# Fitting a nanobody to a cupin barrel

How can one binding surface suit charged side chains, greasy patches and exposed backbone all at once? That is the problem posed by this site on a Cupin 2 conserved barrel domain-containing protein from the Parcubacteria group, where acids and arginines lie among prolines, leucines and a valine.

Target sequence: MKVSACVGTTVSRLAPVEGLQCLRVEVAPHGEIPLHRHDCAATMIVIAGTARKLLASGRPGRMVRAGEVVVKQPRELHGFVDIGPEGFKFISLSSGEGIVKGESTWDIEFA

Starting nanobody (VHH): EVQLVESGGGVVQPGGSLRLSCVASRITISSSLMAWYRQTPGNQRDWLATITVSGYKYYADSVKGRFTVSRDNAKNTVYLQMNSLRPEDTALYYCRDQVNNYWGQGTLVTVSS

The predicted pose of the binder on its target:
């Protein structure tokens, strides 16, 4: 499924594990995920490529790459910019109702 | 060589406005994450604003609502519109290409009665 507010971003639902929502997220080169938040906690496992993580303020942070794990607290602002030439791909594990709530698009709150 | 050149600084009274420009040469800023910083003597550079490739804009709390970052890719230029200026905004202002880690030389803004 495409995410209209997130340039070059696609999200696929995976089979849930122990009640966690499992998503595969892929961001094309020149794409971005703007600063946003969601109610659930989430763990992000980077499987390919690179991106620059935005700090909660929107200040550009460090580069994140394959093999890294990023943990998000409920309602913590985050985003990813400066996507590398190979794109940026990760698995998202989220608690509760998850990030995708019965719709074909992300139900997230942009900052 | 790559250059970022800031201009538009000057002396202004509290409550006034200034528009800063940052002109890039030998790089194309349309594919870069661009940011504005400021520095007072004896302190580290403070982040103020970021504009992403897609045009999303983020601001430090101290300037939110008063400053606006923008870019004109045809002119290879990034702007910082500064409104409602305060004496604490007095600083040397820098633009930065965050992707390639280039800095300008800075332009001085002085806000005084």
């Amino acid at each position: 499924m495409k995410v209209s507010a997130c340039v070059g971003t696609t999200v696929s639902r995976l089979a849930p594990v122990e009640g966690l929502q499992c998503l595969r997220v892929e961001v094309a080169p020149h794409g971005e995920i703007p600063l946003h938040r969601h109610d659930c906690a989430a763990t992000m496992i980077v499987i390919a490529g690179t991106a620059r993580k935005l700090l909660a303020s929107g200040r550009p942070g460090r580069m994140v790459r394959a093999g890294e794990v990023v943990v998000k607290q409920p309602r913590e602002l985050h985003g990813f910019v400066d996507i590398g030439p190979e794109g940026f791909k990760f698995i998202s594990l989220s608690s509760g109702e998850g990030i995708v709530k019965g719709e074909s698009t992300w139900d997230i709150e942009f900052a | 060589e790559v250059q970022l050149v800031e201009s538009g600084g000057g002396v202004v009274q509290p409550g006034g406005s200034l528009r800063l420009s940052c002109v890039a040469s030998r790089i194309t800023i349309s594919s870069s994450l661009m940011a504005w910083y400021r520095q007072t003597p004896g302190n580290q550079r403070d982040w103020l604003a970021t504009i992403t490739v897609s045009g999303y804009k983020y601001y430090a709390d101290s300037v939110k609502g008063r400053f606006t970052v923008s870019r004109d890719n045809a002119k290879n230029t990034v702007y910082l519109q500064m409104n409602s200026l305060r004496p604490e905004d007095t600083a040397l202002y820098y633009c930065r290409d965050q992707v390639n880690n280039y800095w300008g030389q800075g332009t001085l803004v002085t806000v005084s009665s």

All structures and binding outcomes here are computed, and none has been tested by experiment. Residues are numbered sequentially along each chain, without an antibody numbering scheme.

The binder starts with all three of its binding loops, the CDRs, touching the target, while its framework residue Trp47 rests against the target loop from Ser57 to Pro60. Each round edits the running best, the most favorable design so far.

## Threonine in place of Val99

The binder's Val99, in CDR3, rests against the target's Asp82. What happens when one of its methyl groups becomes a hydroxyl?

The edit is expected to help, and it enters the running best. Thr99 keeps the contact and adds a hydrogen bond to Asp82, while the binder's Gln98 gains a backbone hydrogen bond to the target's Arg52. Threonine probably suits an acidic neighbor because it offers a donor within a valine-like shape.

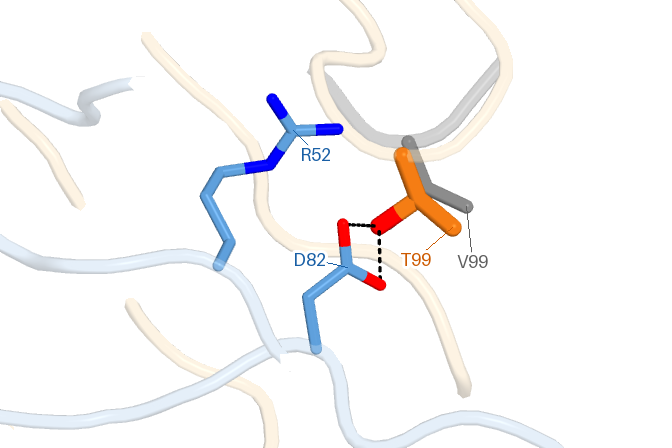
Threonine in place of Val99 near the target's Arg52 and Asp82, with the old side chain gray, the new one orange and target residues blue. Here and below, any dashes link polar atoms that lie close in one sampled model; the description keeps to bonds found in a majority of the models.

## Alanine in place of Leu33, arginine in place of Thr52 and Ser54

Leu33, in CDR1, touches the target's Pro60 and Val81, while Thr52 and Ser54, in CDR2, hydrogen-bond to the target's Glu32. Do positive charges suit this acid?

The variant is predicted to bind far worse, with no reliable placement on the target. Crowding by the arginines or loss of leucine's packing could be responsible, but the edits cannot be separated.

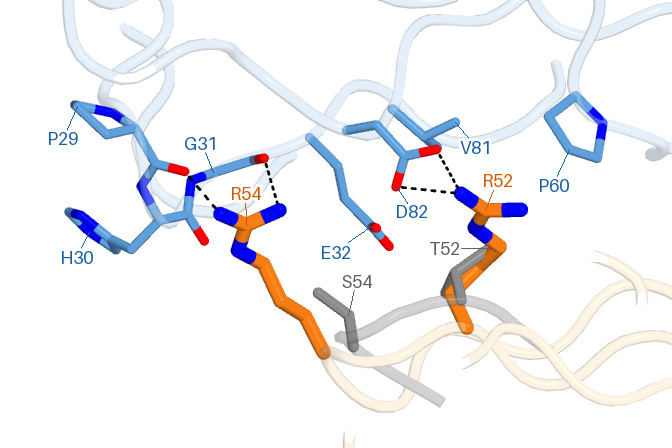
Arginine in place of Thr52 and Ser54, near the target's His30, Glu32 and Val81.

## Asparagine in place of Ser31

Ser31, in CDR1, makes no lasting contact with the target. Does a longer polar side chain make a difference?

The edit is predicted to be tolerated without benefit and is not kept. Asn31 reaches the target's His30, but this peripheral contact apparently adds little.

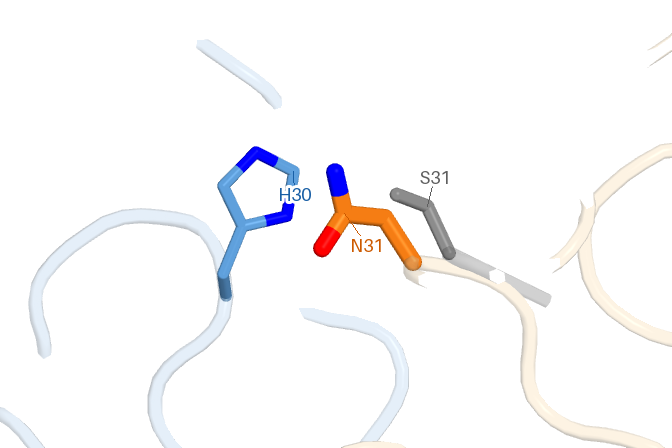
Asparagine in place of Ser31, beside the target's His30.

## Glycine in place of Tyr58

Tyr58, in CDR2, lies against the target's Leu35, Leu54 and Gly58 and hydrogen-bonds to the backbone of Leu35. What follows from trading its ring for flexibility?

This is predicted to weaken binding greatly. The new glycine only grazes the target's Gly58, and the binder shifts. Its Tyr56 now meets the target's Leu54, but its Leu33 leaves the target's Val81, and its Ser54 and Gln98 lose their backbone hydrogen bonds. The tyrosine seems to position much of the interface.

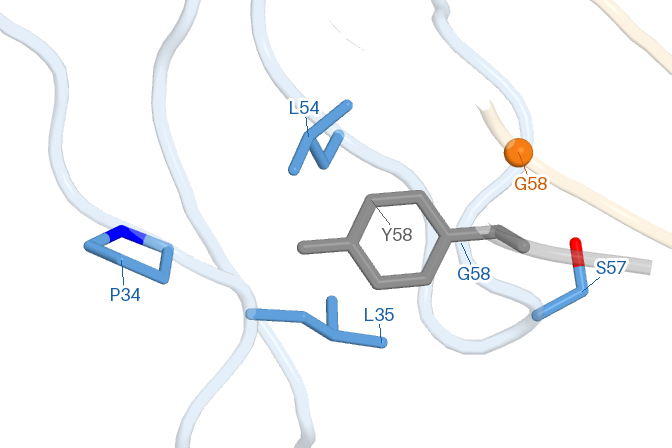
Glycine in place of Tyr58, near the target's Leu35, Leu54 and Gly58.

## Glycine in place of Val53

Val53, also in CDR2, just brushes the target's Glu32. Does removing this side chain matter?

Predicted binding stays about the same, so the running best keeps valine. Gly53 hardly meets Glu32 either. The binder's Leu33 and Thr52 pick up contacts with the target's Arg52 and Val81, respectively, without evident benefit.

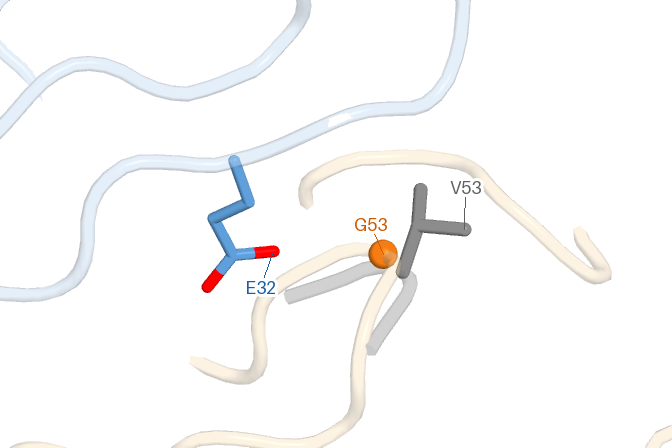
Glycine in place of Val53, beside the target's Glu32.

## Tyrosine in place of Thr52, aspartate in place of Tyr56, phenylalanine in place of Tyr58

In CDR2, Thr52 bonds to the target's Glu32, Tyr56 covers the target's Glu32 and Pro34, and Tyr58 bonds to the target's Leu35 backbone. Can the loop's aromatic rings be rearranged?

The combination is computed to be highly unfavorable and yields no dependable complex. Plausible causes include crowding by Tyr52, repulsion between Asp56 and the target's Glu32, and the hydroxyl missing from Phe58.

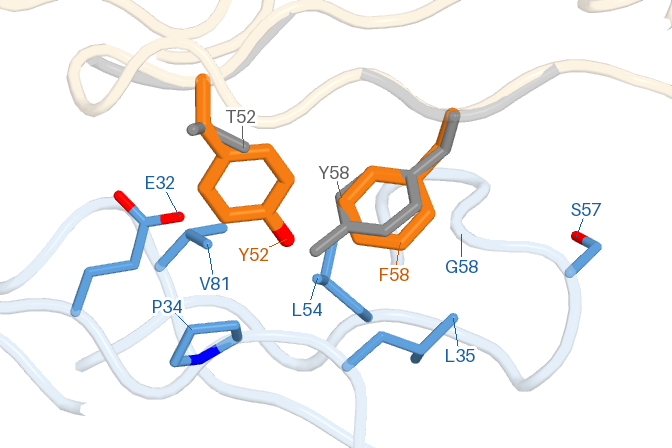
Phenylalanine in place of Tyr58 and tyrosine in place of Thr52, overlaid on the earlier pose near the target's Glu32 and Leu35.

## Phenylalanine in place of Ser54, asparagine in place of Tyr56, tryptophan in place of Thr99

The binder's Ser54 and Tyr56 both meet the target's Glu32, and its Thr99 bonds to the target's Asp82. How do large rings fare where small hydroxyls sit?

Together these edits are expected to hurt badly, and the model finds no convincing arrangement. Removing hydroxyl partners from both acids may contribute, as may losing the Tyr56 ring.

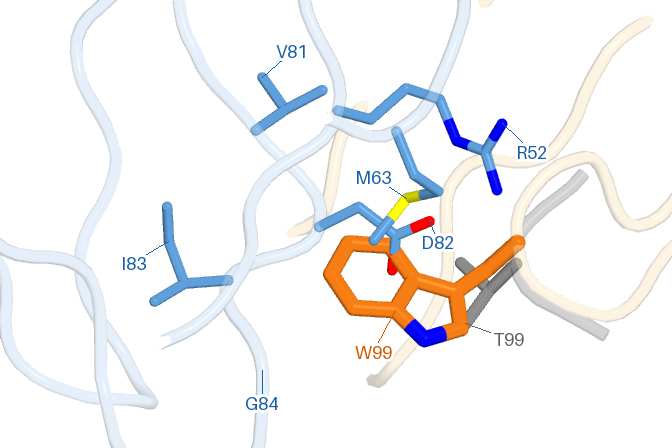
Tryptophan in place of Thr99, overlaid on the earlier pose near the target's Arg52, Met63 and Asp82.

## Isoleucine in place of Leu33, threonine in place of Ser54, arginine in place of Tyr58

The old residues touch the target's Pro60, Glu32 and Leu35, respectively. What comes of pairing two conservative edits with a new charge?

The set is predicted to be severely damaging, leaving the binder's position uncertain. Arginine seems a poor match for the target's leucines, although branching close to the backbone at the other positions could also matter.

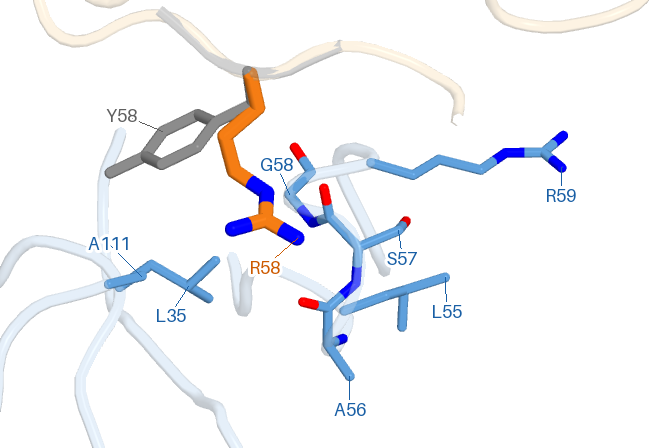
Arginine in place of Tyr58, overlaid on the earlier pose near the target's Leu35, Gly58 and Arg59.

## Proline in place of Leu33

The binder's Leu33 leans on the target's Pro60 and Val81. Can a compact nonpolar ring do the same job?

Proline is predicted to weaken binding sharply. It touches the target's Val81 and Asp82 but misses Pro60, and the binder's Gln98 loses its backbone bond to the target's Arg52. Proline probably lacks the reach and may also strain the backbone.

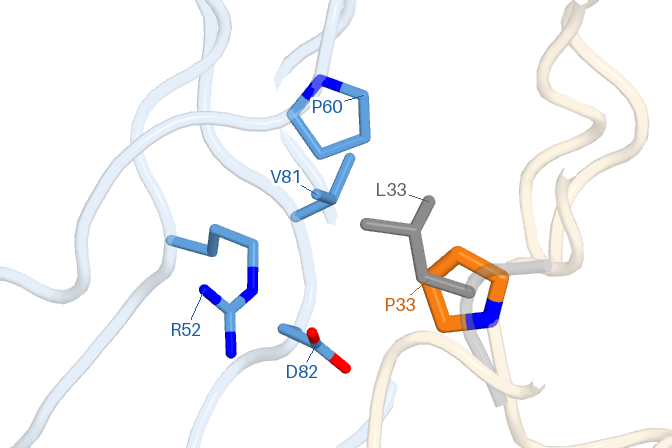
Proline in place of Leu33, near the target's Pro60, Val81 and Asp82.

## Glycine in place of Asn101

Asn101, in CDR3, has no regular partner on the target. Does loosening the loop here change anything?

The edit is computed to be neutral and is left behind. Gly101 finds no partner either, which likely explains the indifference.

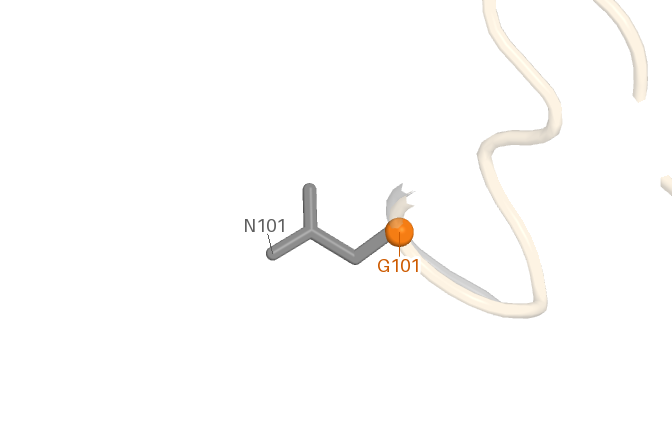
Glycine in place of Asn101, with no target residue close enough to draw.

## Glycine in place of Val53 and Ser54, threonine in place of Lys57

In CDR2, Val53 skims the target's Glu32, Ser54 bonds to it through both side chain and backbone, and Lys57 has no steady contact. What does trimming all three do?

The combination is predicted to strengthen binding and becomes the running best. Gly54 keeps the backbone bond to Glu32. The binder's Leu33 gains contact with the target's Arg52, and its Thr52 with the target's Val81, though its Gln98 loses the backbone bond to Arg52.

Adjacent glycines may let the loop settle more comfortably. However, Gly53 alone gives the same added contacts with no predicted gain, so those contacts do not explain the result, and no single edit earns the credit.

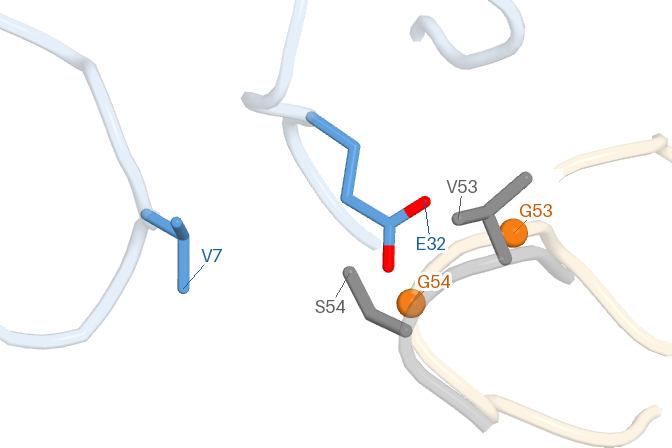
Glycine in place of Ser54 and Val53, near the target's Val7 and Glu32.

## Glycine in place of Asn101, with the edited CDR2

The running best now carries Gly53, Gly54, Thr57 and Thr99, and its Asn101 still lacks a steady contact. Does glycine act differently in this setting?

Predicted binding is again essentially unchanged, and asparagine stays. Gly101 still makes no lasting contact.

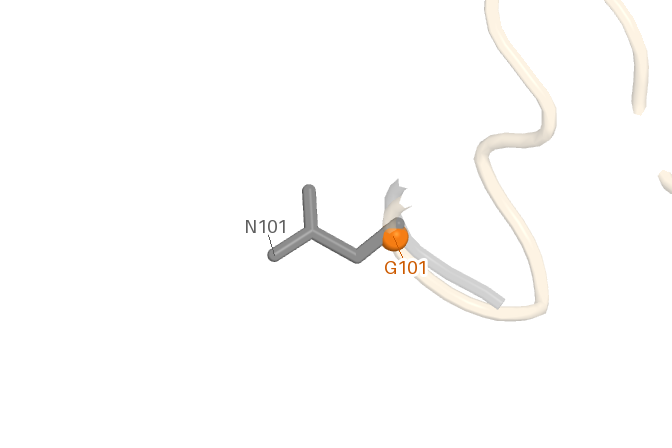
Glycine in place of Asn101, with no target residue near enough to show.

## Valine in place of Thr52, leucine in place of Gly54, histidine in place of Tyr58

The binder's Thr52 and Gly54 bond to the target's Glu32, while its Tyr58 spans the target's Leu35 and Leu54. Will the site take greasier side chains and a smaller ring?

This variant is predicted to bind much worse, with no clear docking position. Valine cannot supply threonine's hydrogen bond, and histidine may fall short of the target's backbone; either could contribute.

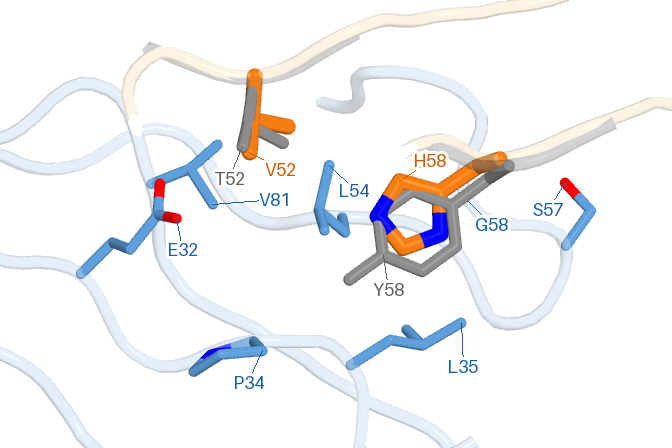
Histidine in place of Tyr58 and valine in place of Thr52, overlaid on the earlier pose near the target's Glu32, Leu35 and Leu54.

## Glutamate in place of Tyr58

The binder's Tyr58 combines nonpolar packing with a hydrogen bond to the target's Leu35 backbone. Can another long, oxygen-tipped side chain stand in?

Glutamate is computed to be strongly unfavorable, and no trustworthy complex emerges. With only one edit, the inference is firmer: this leucine-lined patch probably prefers a broad, neutral ring to a charge that needs water.

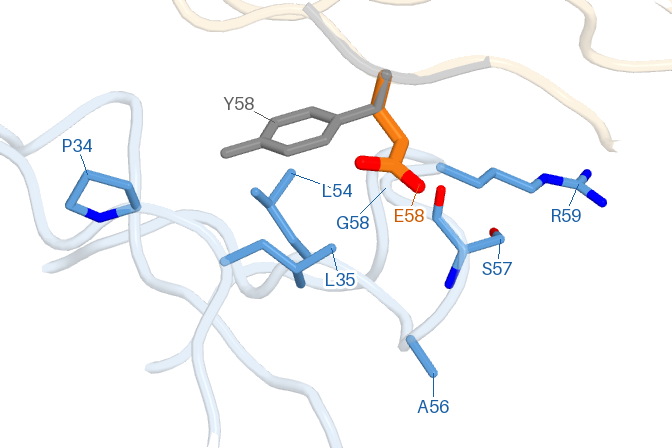
Glutamate in place of Tyr58, overlaid on the earlier pose near the target's Leu35, Leu54 and Gly58.

## Asparagine in place of Thr52, tryptophan in place of Tyr56, phenylalanine in place of Tyr59

In CDR2, Thr52 meets the target's Glu32 and Val81, Tyr56 covers the target's Glu32 and Pro34, and Tyr59 grazes the target's Ser57. Is it enough to keep polar residues polar and aromatic ones aromatic?

These edits are expected to hurt greatly, and the binder finds no settled position. Shape may matter as much as chemical class around Glu32, though the responsible edit is unknown.

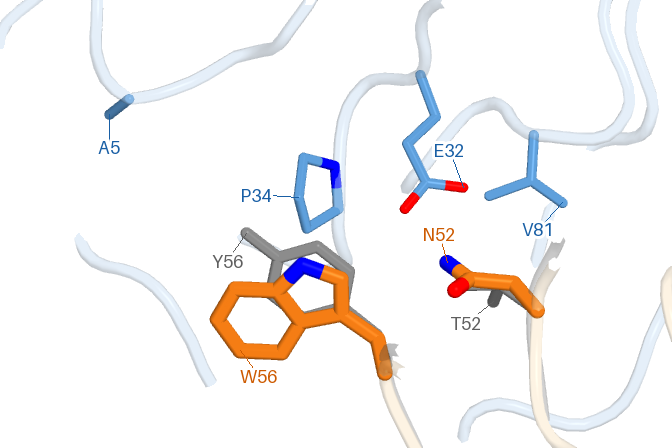
Tryptophan in place of Tyr56 and asparagine in place of Thr52, overlaid on the earlier pose near the target's Glu32, Pro34 and Val81.

## Histidine in place of Leu33, phenylalanine in place of Thr50, asparagine in place of Tyr58

Leu33 and the CDR2 residue Thr50 both touch the target's Pro60. Thr50 also bonds to the backbone of the target's Gly58, against which the binder's Tyr58 rests. What if the bulk moves toward Pro60?

The change is predicted to be very damaging, with no credible binding geometry. The new rings may crowd Pro60, while asparagine may leave the target's leucines uncovered.

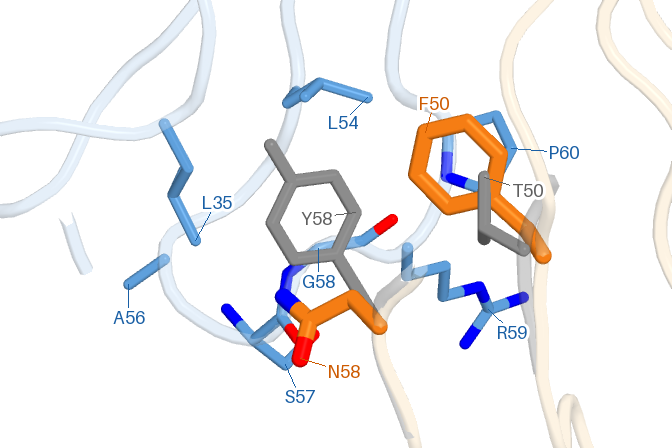
Asparagine in place of Tyr58 and phenylalanine in place of Thr50, overlaid on the earlier pose near the target's Leu35, Gly58 and Pro60.

## Glycine in place of Leu33

In the running best, Leu33 touches the target's Arg52, Pro60, Val81 and Asp82. Can its neighbors compensate if the side chain goes?

The variant is predicted to bind worse. Gly33 scarcely reaches Asp82, and the binder's Thr50 loses its hold on the target's Gly58 and Pro60. The binder's Gln98 gains hydrogen bonds to Arg52 and Asp82, but its Arg96 now lies near the like-charged Arg52. Lost packing and repulsion probably outweigh the new bonds.

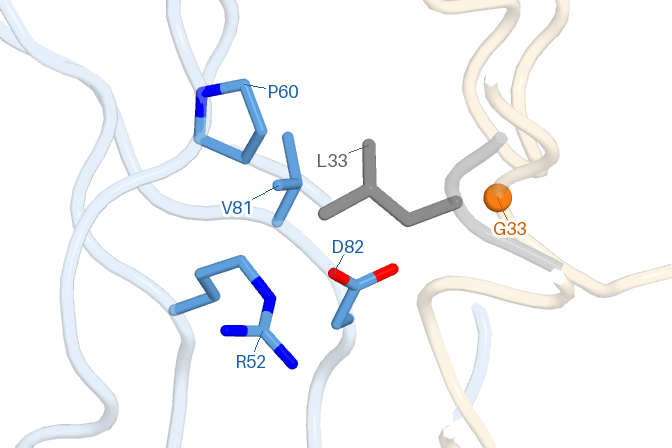
Glycine in place of Leu33, near the target's Arg52, Pro60, Val81 and Asp82.

## Arginine in place of Gly54

The binder's Gly54 holds the target's Glu32 through its backbone. What does a positive side chain add?

Arginine is predicted to be tolerated, with no real gain, and is not carried forward. It keeps the backbone bond and lies against the target's Val7 and Glu32, but no salt bridge appears. The backbone seems to do the work here.

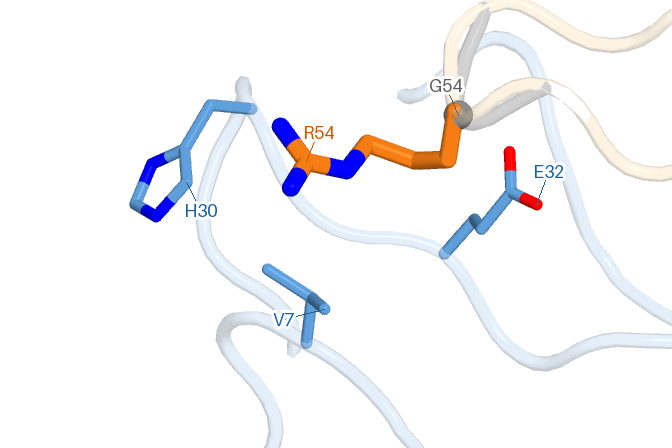
Arginine in place of Gly54, near the target's Val7, His30 and Glu32.

## Arginine in place of Leu33

Besides the target's Pro60 and Val81, the binder's Leu33 touches both an acid and a base, the target's Asp82 and Arg52. Does a positive charge belong among them?

The edit is computed to be deeply unfavorable, and the binder cannot be placed with confidence. Burying a charge against nonpolar residues and beside Arg52 likely costs more than Asp82 could repay.

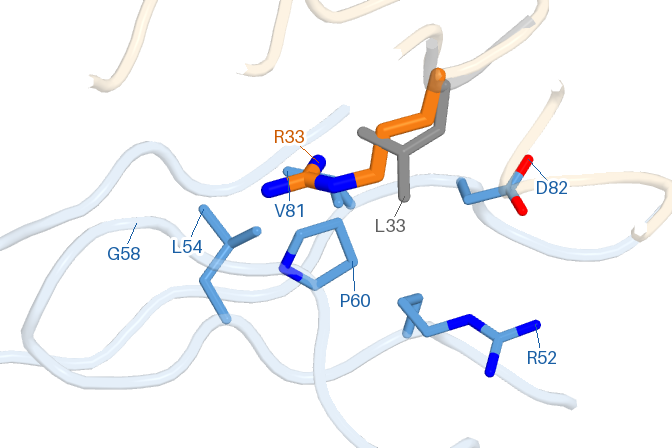
Arginine in place of Leu33, overlaid on the earlier pose near the target's Arg52, Pro60, Val81 and Asp82.

## The resulting design and the target's preferences

The overall best carries glycine in place of Val53 and Ser54, and threonine in place of Lys57 and Val99. It is predicted to bind far better than the start, with a confidently modelled interface.

Final sequence: EVQLVESGGGVVQPGGSLRLSCVASRITISSSLMAWYRQTPGNQRDWLATITGGGYTYYADSVKGRFTVSRDNAKNTVYLQMNSLRPEDTALYYCRDQTNNYWGQGTLVTVSS

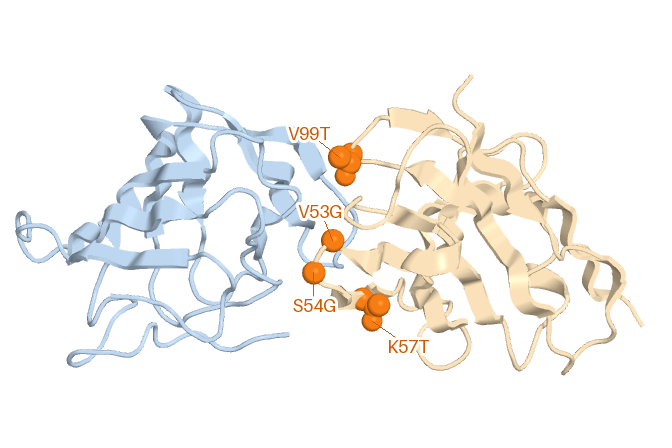
The whole final complex, with the target pale blue, the binder pale orange and side chains that differ from the start as orange spheres.

The predictions most clearly favor tyrosine at binder position 58, covering the target's Leu35 and Leu54 while bonding to backbone, and leucine at position 33, reaching the target's Pro60 and Val81. At position 99 they favor threonine, a small hydrogen-bond donor for the target's Asp82.

Around the target's Glu32, they favor a small hydroxyl at binder position 52, a backbone hydrogen bond from position 54 and tyrosine at position 56, although positions 52 and 56 change only alongside other edits. Gly53, Gly54 and Thr57 are favored as a set. The binder's Trp47, Thr50 and Gln98 complete the surface around the target's Pro60, but none is tested alone.

The predictions argue against shrinking or charging binder positions 33 and 58, and against replacing several contact residues at once. They offer little reward for edits at peripheral positions 31 and 101, or for adding arginine simply because an acid is nearby.